The target here is ribonuclease VapC32 from bacteria, the toxin half of a toxin-antitoxin pair. Every structure and every verdict on binding below is computed, not measured: the verdicts come from a model's scoring of the interface, and whether any of these designs really binds is unknown.

Target, ribonuclease VapC32: MVLVDTSVWIDHLRSSNTTLTTLLNDGEAAIHPFIIGELACGNLKNRKEILSLLHALPHIDKADDDEILFFIEKHKLMGLGIGLIDIHLLASCKLGNAQLFTRDKRLRQAAEHLEVSIS
Binder, the starting design: KKKIKYIALLFALNNDKPDPTDLFIFLLKIVTTIRGFLVEVLGIKDPKNFPFKIVDAEQDDDKIEIYAQSDNKKFEIVYDLKTDKIVEYKQ

This is the structural model for those sequences.
Amino acid sequence: MVLVDTSVWIDHLRSSNTTLTTLLNDGEAAIHPFIIGELACGNLKNRKEILSLLHALPHIDKADDDEILFFIEKHKLMGLGIGLIDIHLLASCKLGNAQLFTRDKRLRQAAEHLEVSIS
Amino acid sequence: KKKIKYIALLFALNNDKPDPTDLFIFLLKIVTTIRGFLVEVLGIKDPKNFPFKIVDAEQDDDKIEIYAQSDNKKFEIVYDLKTDKIVEYKQ
């Protein structure tokens, strides 16, 4: 399963993303509660339909607060210029044995270090 | 009759200038409809961790014949483009 972050979903809504279309076709694309939340904060075309369809995709479970604090310390994720949501995505991928697909350079570098990047 | 691995490519073949959002909705509708159908007919207890993939697809008029695979099982599914529903299923 590949967890697709907000940057990739937004990119595909503006122009086709070949990697995302392949992941969807192969049933490998996954969503996360925080990614749905970030997309819901934006101005989506066909908002109600798109959010409903995203909820029907496979979900990667959210880590709890203690798991996140442990994950930050274990992997020295402080001070890397990535946010709490980014850390949640990395943790969820590690715990769920999934890979992360992102266009954010800093998040991708952290995902590569953690060996959870699709690339 | 040409087999096409990507549902998005079928959409592009039926539209001169596909809107990226409409293409995205088309792909999501088909994938999520198939997933929901397979979860129901297979009695999947954890739908969020149900692996399947579309291995082939063929379009015939307003219907798409979809070949999907989950673990050792293969499925032939007919999706109706006019109703957005599955109208045939073979295991």

The starting design is a small protein of 91 residues that leans on the target mostly through its second helix. Along that helix, the binder's F24 rests on the target's W9, H12 and L13, I25 on N46, E49 and I50, and L28 on L24, L53 and L57. Charge pairs flank this greasy stripe: the binder's D19 with the target's K45, and K29 with E49. To one side, the binder's I54, on its first strand, forms backbone hydrogen bonds with the target's N25, and Y6, in a loop, touches T22. Each step below makes one or more swaps in the best design so far and asks what the model expects.

Sorry to bother you, but could you say whether F24->L, on helix 2 of the binder, is a favourable change for binding the target? Yes, favourable, and by a large margin in the prediction. The new leucine still rests on the target's W9 and H12 but lets go of L13. Next to it, the binder's P20 gains a backbone hydrogen bond to H12, while T21 loses its bond to the backbone of L13. Perhaps a smaller greasy side chain simply suits this spot better than a bulky aromatic one. L24 is carried forward.

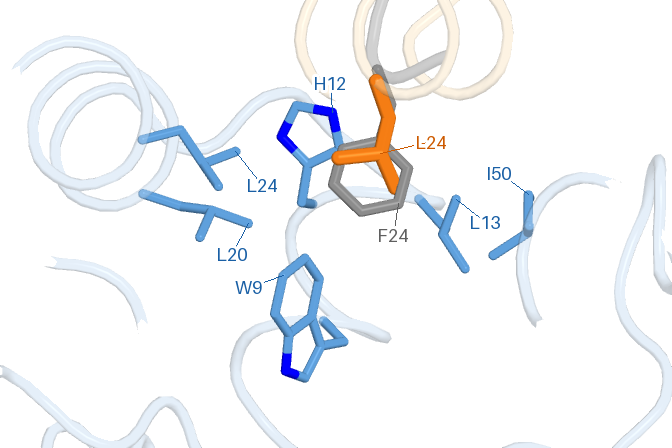
The binder's F24->L, with the old side chain in gray, the new one in orange and the target's W9, H12, L13, L20, L24 and I50 in blue. The close-ups each come from a single predicted structure, whose polar contacts are dashed; only those that persist from model to model count as bonds in the text.

What does I25->A, one position further along helix 2, do to the binding of the binder? It impairs it badly, the model predicts. In the best design so far, I25 nestles against the target's N46, E49 and I50. With alanine, the model can't place the residue reliably, so there are no new contacts to read. A likely reason is size: alanine is still nonpolar, but too small to fill the space isoleucine fills. The best design so far keeps I25.

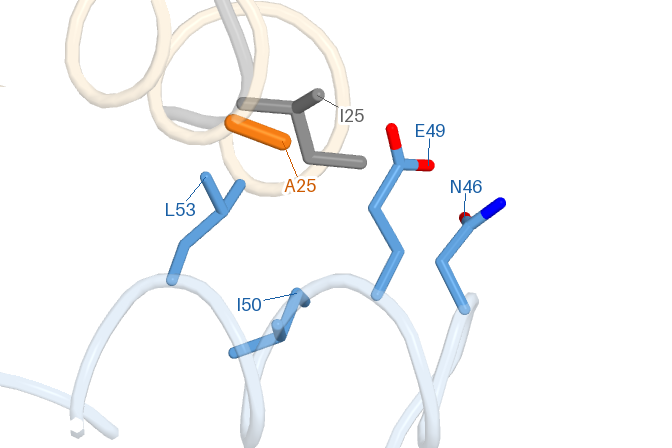
The binder's I25->A, laid onto the earlier design's pose, beside the target's N46, E49, I50 and L53.

Does Y6->Q, in a loop near the start of the binder, leave binding unchanged? Yes, about unchanged by the prediction. Tyrosine lies against the target's T22 and N25. Glutamine still touches N25 and makes a hydrogen bond to T22. It may be that the polar contact makes up for the lost aromatic surface. With no gain to keep, the design stays as it was, with Y6.

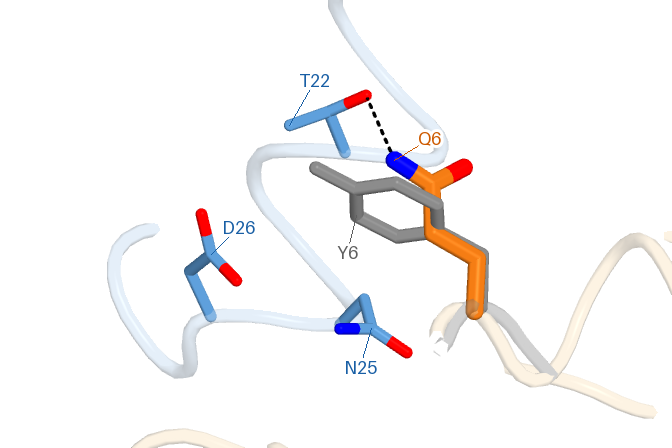
The binder's Y6->Q, near the target's T22, N25 and D26.

Could you say, if it's no trouble, whether A8->I/L23->I is a favourable change for binding the target? No, unfavourable, according to the model. The binder's residue 8, on helix 1, touches the target's T21 before and after. Residue 23, on helix 2, has only a light brush with H12, S16 and T21, and as isoleucine it loses T21. That is a small change, and the contacts don't really explain the drop. Nor can we say which swap is to blame. Neither is kept.

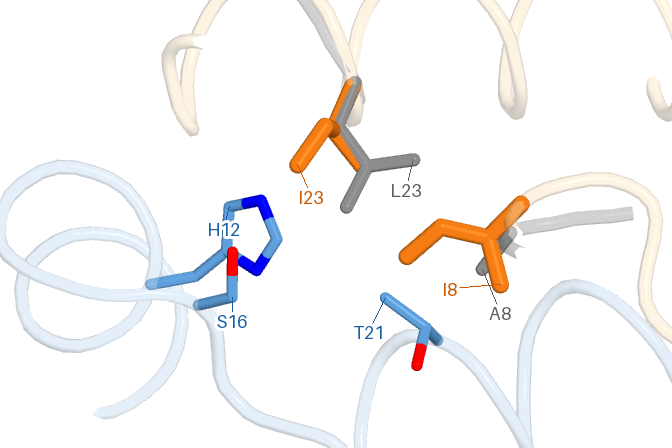
The binder's A8->I and L23->I, with the target's H12, S16 and T21.

How does K5->S/I25->Y affect the binding of the binder? It impairs it, with a large predicted loss. The binder's loop residue K5 gives up a backbone hydrogen bond to the target's N25, and S5 merely rests on T21 and N25. Y25 leaves N46 and I50 for E49 and L53. Nearby, Y6 and I7 lose their contacts with N25, although K3 picks up a salt bridge with D26. Tyrosine may be too large for isoleucine's place, but the swaps come together, so the blame can't be divided. Both are dropped.

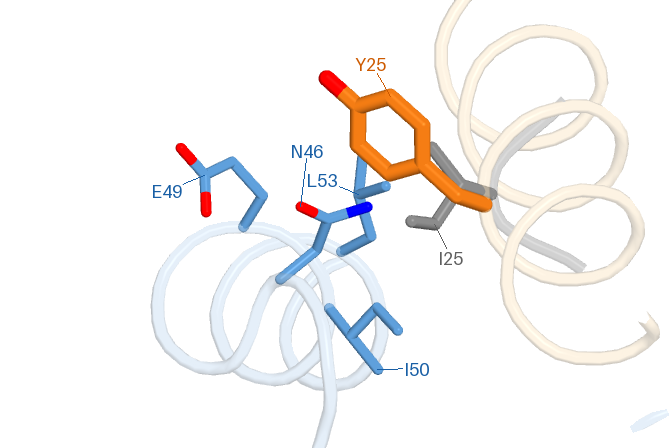
The binder's I25->Y, with the target's N46, E49, I50 and L53.

Does N49->T/P51->T, in the loop before the binder's first strand, leave binding unchanged? No, predicted binding goes up. Neither old residue has a steady contact with the target. Afterwards T51 rests on the target's M1, T49 still touches nothing steadily, and the binder's R35 loses a hydrogen bond to the backbone of G27. The new touch on M1 may help, though the pair is only tested together. Both threonines join the best design so far.

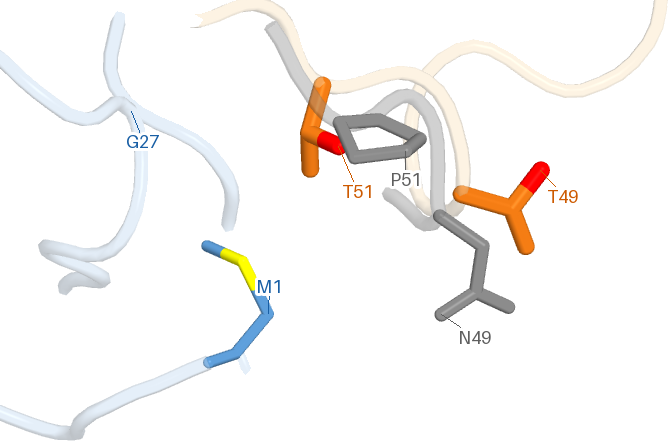
The binder's N49->T and P51->T, near the target's M1 and G27.

Might I ask whether K48->R, in the same loop, is a favourable change for binding the target? Neutral: the prediction is about the same, neither favourable nor harmful. Lysine forms a salt bridge with the target's D61, and arginine forms one too. Both side chains are long and positively charged, so a similar result is no surprise. K48 stays.

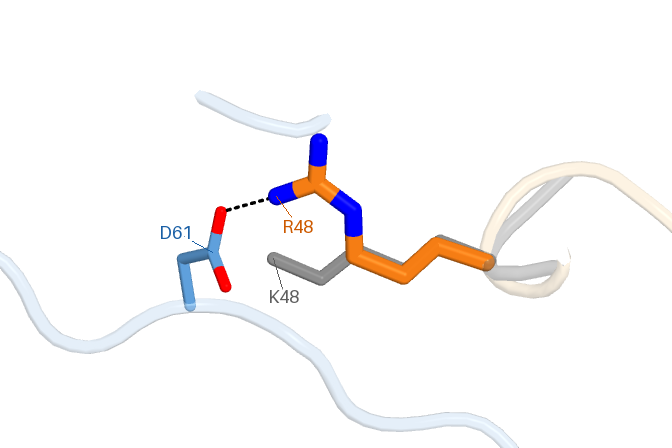
The binder's K48->R, facing the target's D61.

What does F52->V, at the end of that loop, do to the binding of the binder? It enhances it, the model predicts. The residue itself makes only glancing contact with the target: D26 and G27 before, and N25 as well after. More changes around it. The binder's R35 now makes a hydrogen bond to the backbone of A56, and K48 gains a backbone pairing with H59. Perhaps the smaller side chain lets the neighbours settle, but that is a guess. V52 is carried forward.

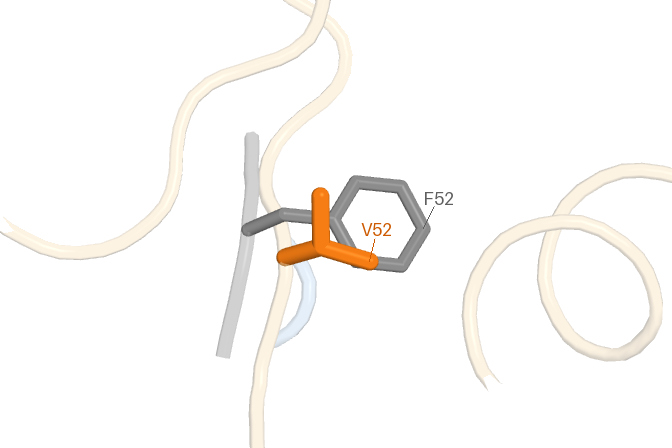
The binder's F52->V, with no target residue close enough to be drawn.

Does L23->M/K29->Y, both on helix 2, leave binding unchanged? No, predicted binding goes down. Y29 still lies against the target's L53, but the salt bridge that K29 makes with E49 is gone. M23, like L23, touches the target only lightly, at H12 and S16. Losing a charge pair is a plausible cause, since tyrosine is uncharged, yet the methionine may share the blame. The best design so far keeps L23 and K29.

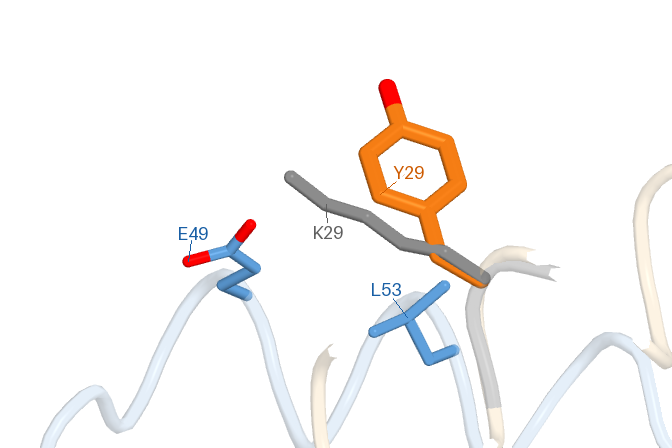
The binder's K29->Y, with the target's E49 and L53.

Would you mind saying whether K5->L/L27->S is a favourable change for binding the target? No, unfavourable in the prediction. L5 gives up the backbone hydrogen bond to the target's N25 and leans on T21, T22 and N25 instead. On helix 2, L27 sits firmly against T21 and L24, while S27 only grazes them. Serine is small and polar, a weak partner for the greasy L24, though with two swaps at once that reason stays tentative. Both are dropped.

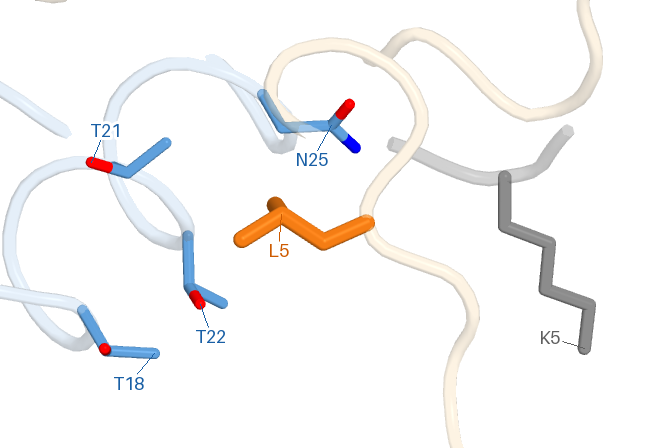
The binder's K5->L, with the old binder laid onto the new pose, near the target's T18, T21, T22 and N25.

What happens to the binding of the binder with P20->L, at the start of helix 2? It is impaired, the model expects. P20 has a backbone hydrogen bond to the target's H12 and touches H12 and L13. L20 loses both links to H12 and spreads over L13, R14, S15 and S16. One inference is that a greasy side chain gains little from such polar neighbours. P20 stays.

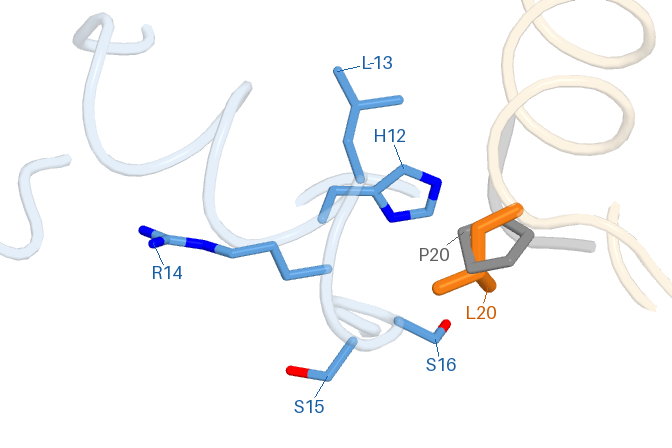
The binder's P20->L, with the target's H12, L13, R14, S15 and S16.

Does D19->N/L28->E leave binding unchanged? No, predicted binding goes down, and a long way. In the best design so far, D19 forms a salt bridge with the target's K45, and L28 sits among L24, L53 and L57. With the swaps, neither residue settles into a position the model trusts. Asparagine lacks the charge to pair with K45, and glutamate puts a charge among greasy side chains. Either could hurt, and this step can't separate them. Neither is kept.

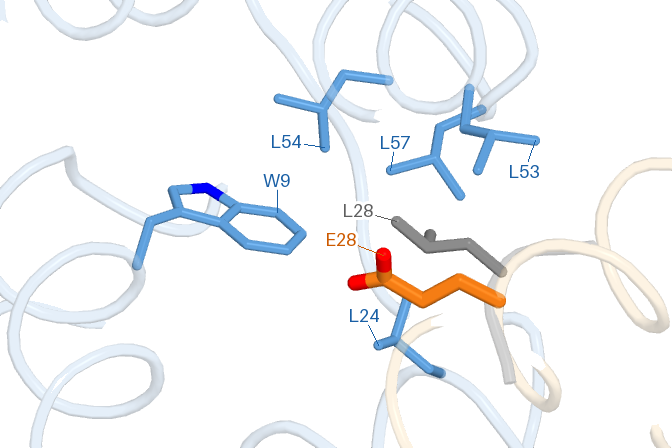
The binder's L28->E, laid onto the earlier design's pose, near the target's W9, L24, L53, L54 and L57.

Forgive the question, but is I7->R, on the binder's helix 1, a favourable change for binding the target? No, strongly unfavourable by the prediction. I7 offers a backbone hydrogen bond to the target's N25. R7 has no steady contact at all, and the neighbouring K5 loses its own backbone bond to N25. A long charged side chain in place of a greasy one probably shifts this stretch away from N25. I7 stays.

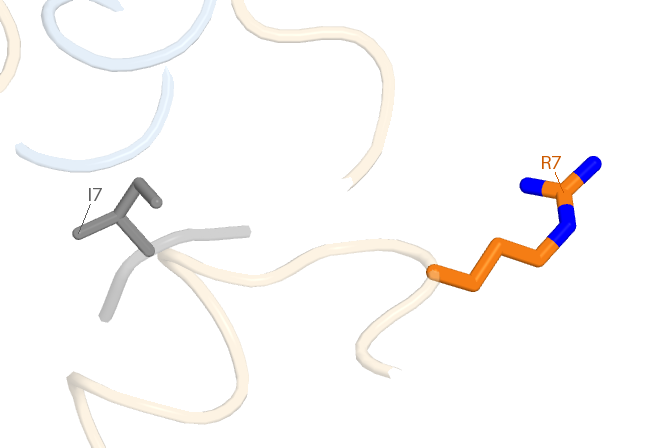
The binder's I7->R, with the old binder laid onto the new pose and no target residue close enough to be drawn.

Explain, then, what I54->N, on the binder's first strand, does to binding. It impairs it severely, the model predicts. I54's backbone hydrogen bonds with the target's N25 both vanish, and so does K5's. The binder's F50 gains a backbone pairing with G27, but R35 loses its bond to the backbone of A56. A polar side chain seems a poor stand-in for isoleucine here, even though the contacts lost are the backbone's. I54 stays.

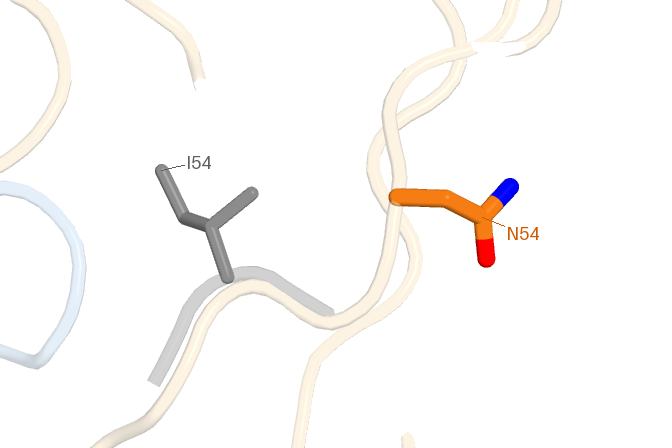
The binder's I54->N, with the old binder laid onto the new pose and no target residue close enough to be drawn.

Does T21->S/I25->D, on helix 2, leave binding unchanged? No, predicted binding drops sharply. T21 rests on the target's K45, and I25 on N46, E49 and I50. After the swaps, the model gives no dependable placement for either residue. Aspartate puts a negative charge where I25 sits beside the target's own negative E49, which is a likely problem, but the serine comes along with it and can't be cleared. Both are dropped.

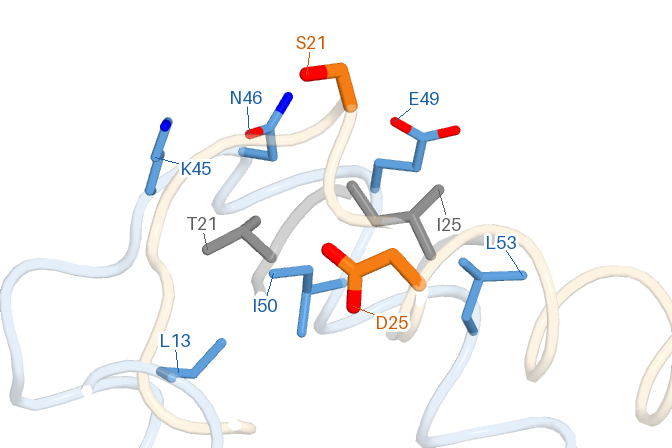
The binder's T21->S and I25->D, laid onto the earlier design's pose, with the target's L13, K45, N46, E49, I50 and L53.

If I may ask again about the strand, is I54->T a favourable change for binding the target? No, unfavourable in the prediction, though the loss is milder than with asparagine. T54 keeps both backbone hydrogen bonds with the target's N25, so the listed contacts don't explain the drop. Threonine is more polar than isoleucine, which fits the idea that this position prefers a greasy side chain. I54 stays.

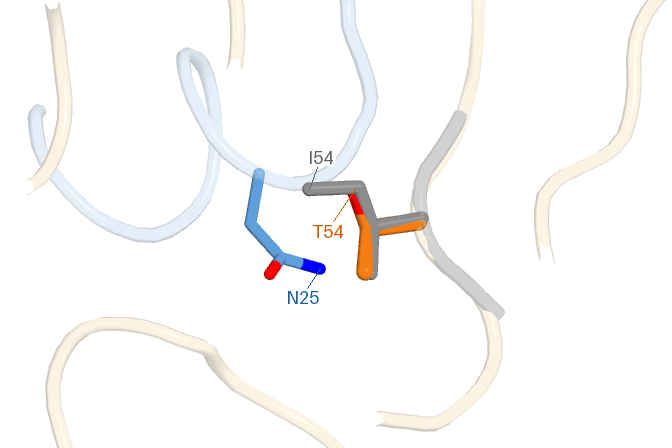
The binder's I54->T, beside the target's N25.

What does K48->Y do to the binding of the binder? It leaves predicted binding about unchanged. Y48 keeps the backbone pairing with the target's H59 and the contact with its side, but the salt bridge with D61 is gone. That suggests the charge pair adds little here. The binder's V52 gains a backbone pairing with G27, while T49 loses a touch on M1. K48 stays.

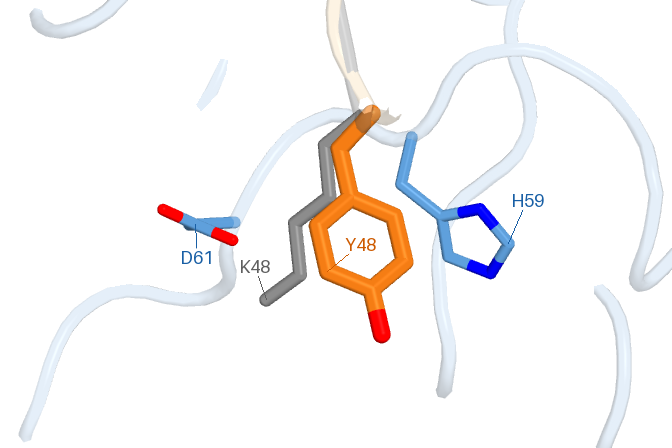
The binder's K48->Y, near the target's H59 and D61.

Does I25->Q leave binding unchanged? No, predicted binding goes down, by a large amount. I25's contacts with the target's N46, E49 and I50 can no longer be read, because the model finds no position for Q25 it can stand behind. Glutamine has the length to reach but is polar, so length alone doesn't seem to be enough. I25 stays.

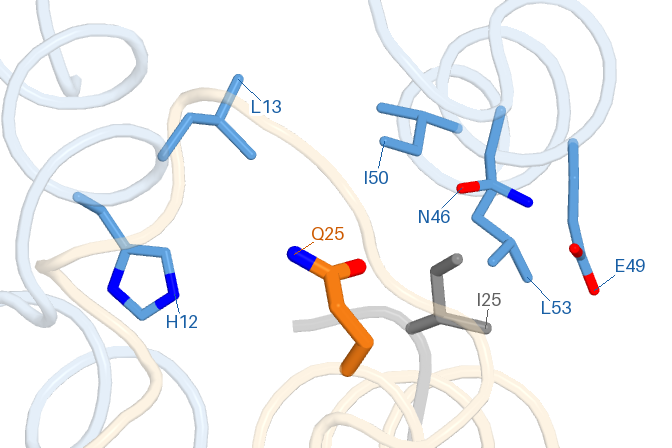
The binder's I25->Q, laid onto the earlier design's pose, near the target's H12, L13, N46, E49, I50 and L53.

The overall best is therefore the starting design with F24->L, N49->T, P51->T and F52->V, predicted to bind far better than the start.

Binder, the final design: KKKIKYIALLFALNNDKPDPTDLLIFLLKIVTTIRGFLVEVLGIKDPKTFTVKIVDAEQDDDKIEIYAQSDNKKFEIVYDLKTDKIVEYKQ

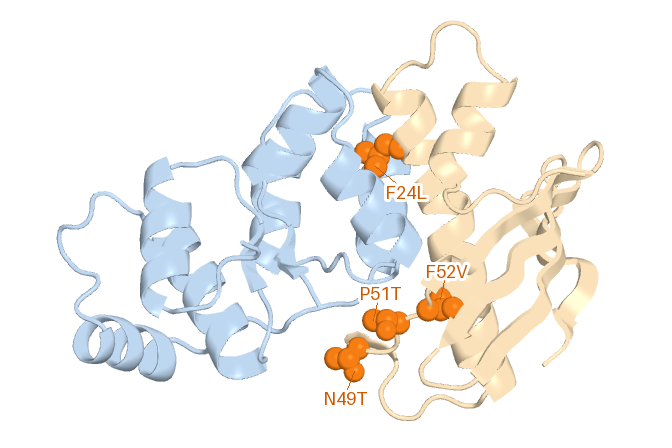
The whole final complex, with the target in pale blue, the binder in pale orange and the side chains that differ from the start as orange spheres.

So what does this target want from a binder? The predictions favor a greasy stripe along helix 2. Position 25, against the target's N46, E49 and I50, is the strictest: alanine and glutamine each fail badly alone, and tyrosine and aspartate fail in company, so keep isoleucine. Position 24 favors leucine over phenylalanine beside W9 and H12. Leucines at 27 and 28 look worth keeping near L24, though their swaps were only tried alongside others.

Around the stripe, keep P20 by H12. Keeping D19 opposite K45 and K29 opposite E49 is sensible, with the same doubt about paired swaps. At the target's N25, the binder's backbone does much of the work, and the predictions favor isoleucine at 7 and 54 to go with it. Threonines at 49 and 51, as a pair, and valine at 52 are favored in the loop near M1 and G27.

Some places are forgiving: position 6 accepts tyrosine or glutamine, and position 48 accepts lysine, arginine or tyrosine. What to avoid is a charged or polar side chain at 25 or 54, an arginine at 7, or a side chain at 25 too small to fill its place.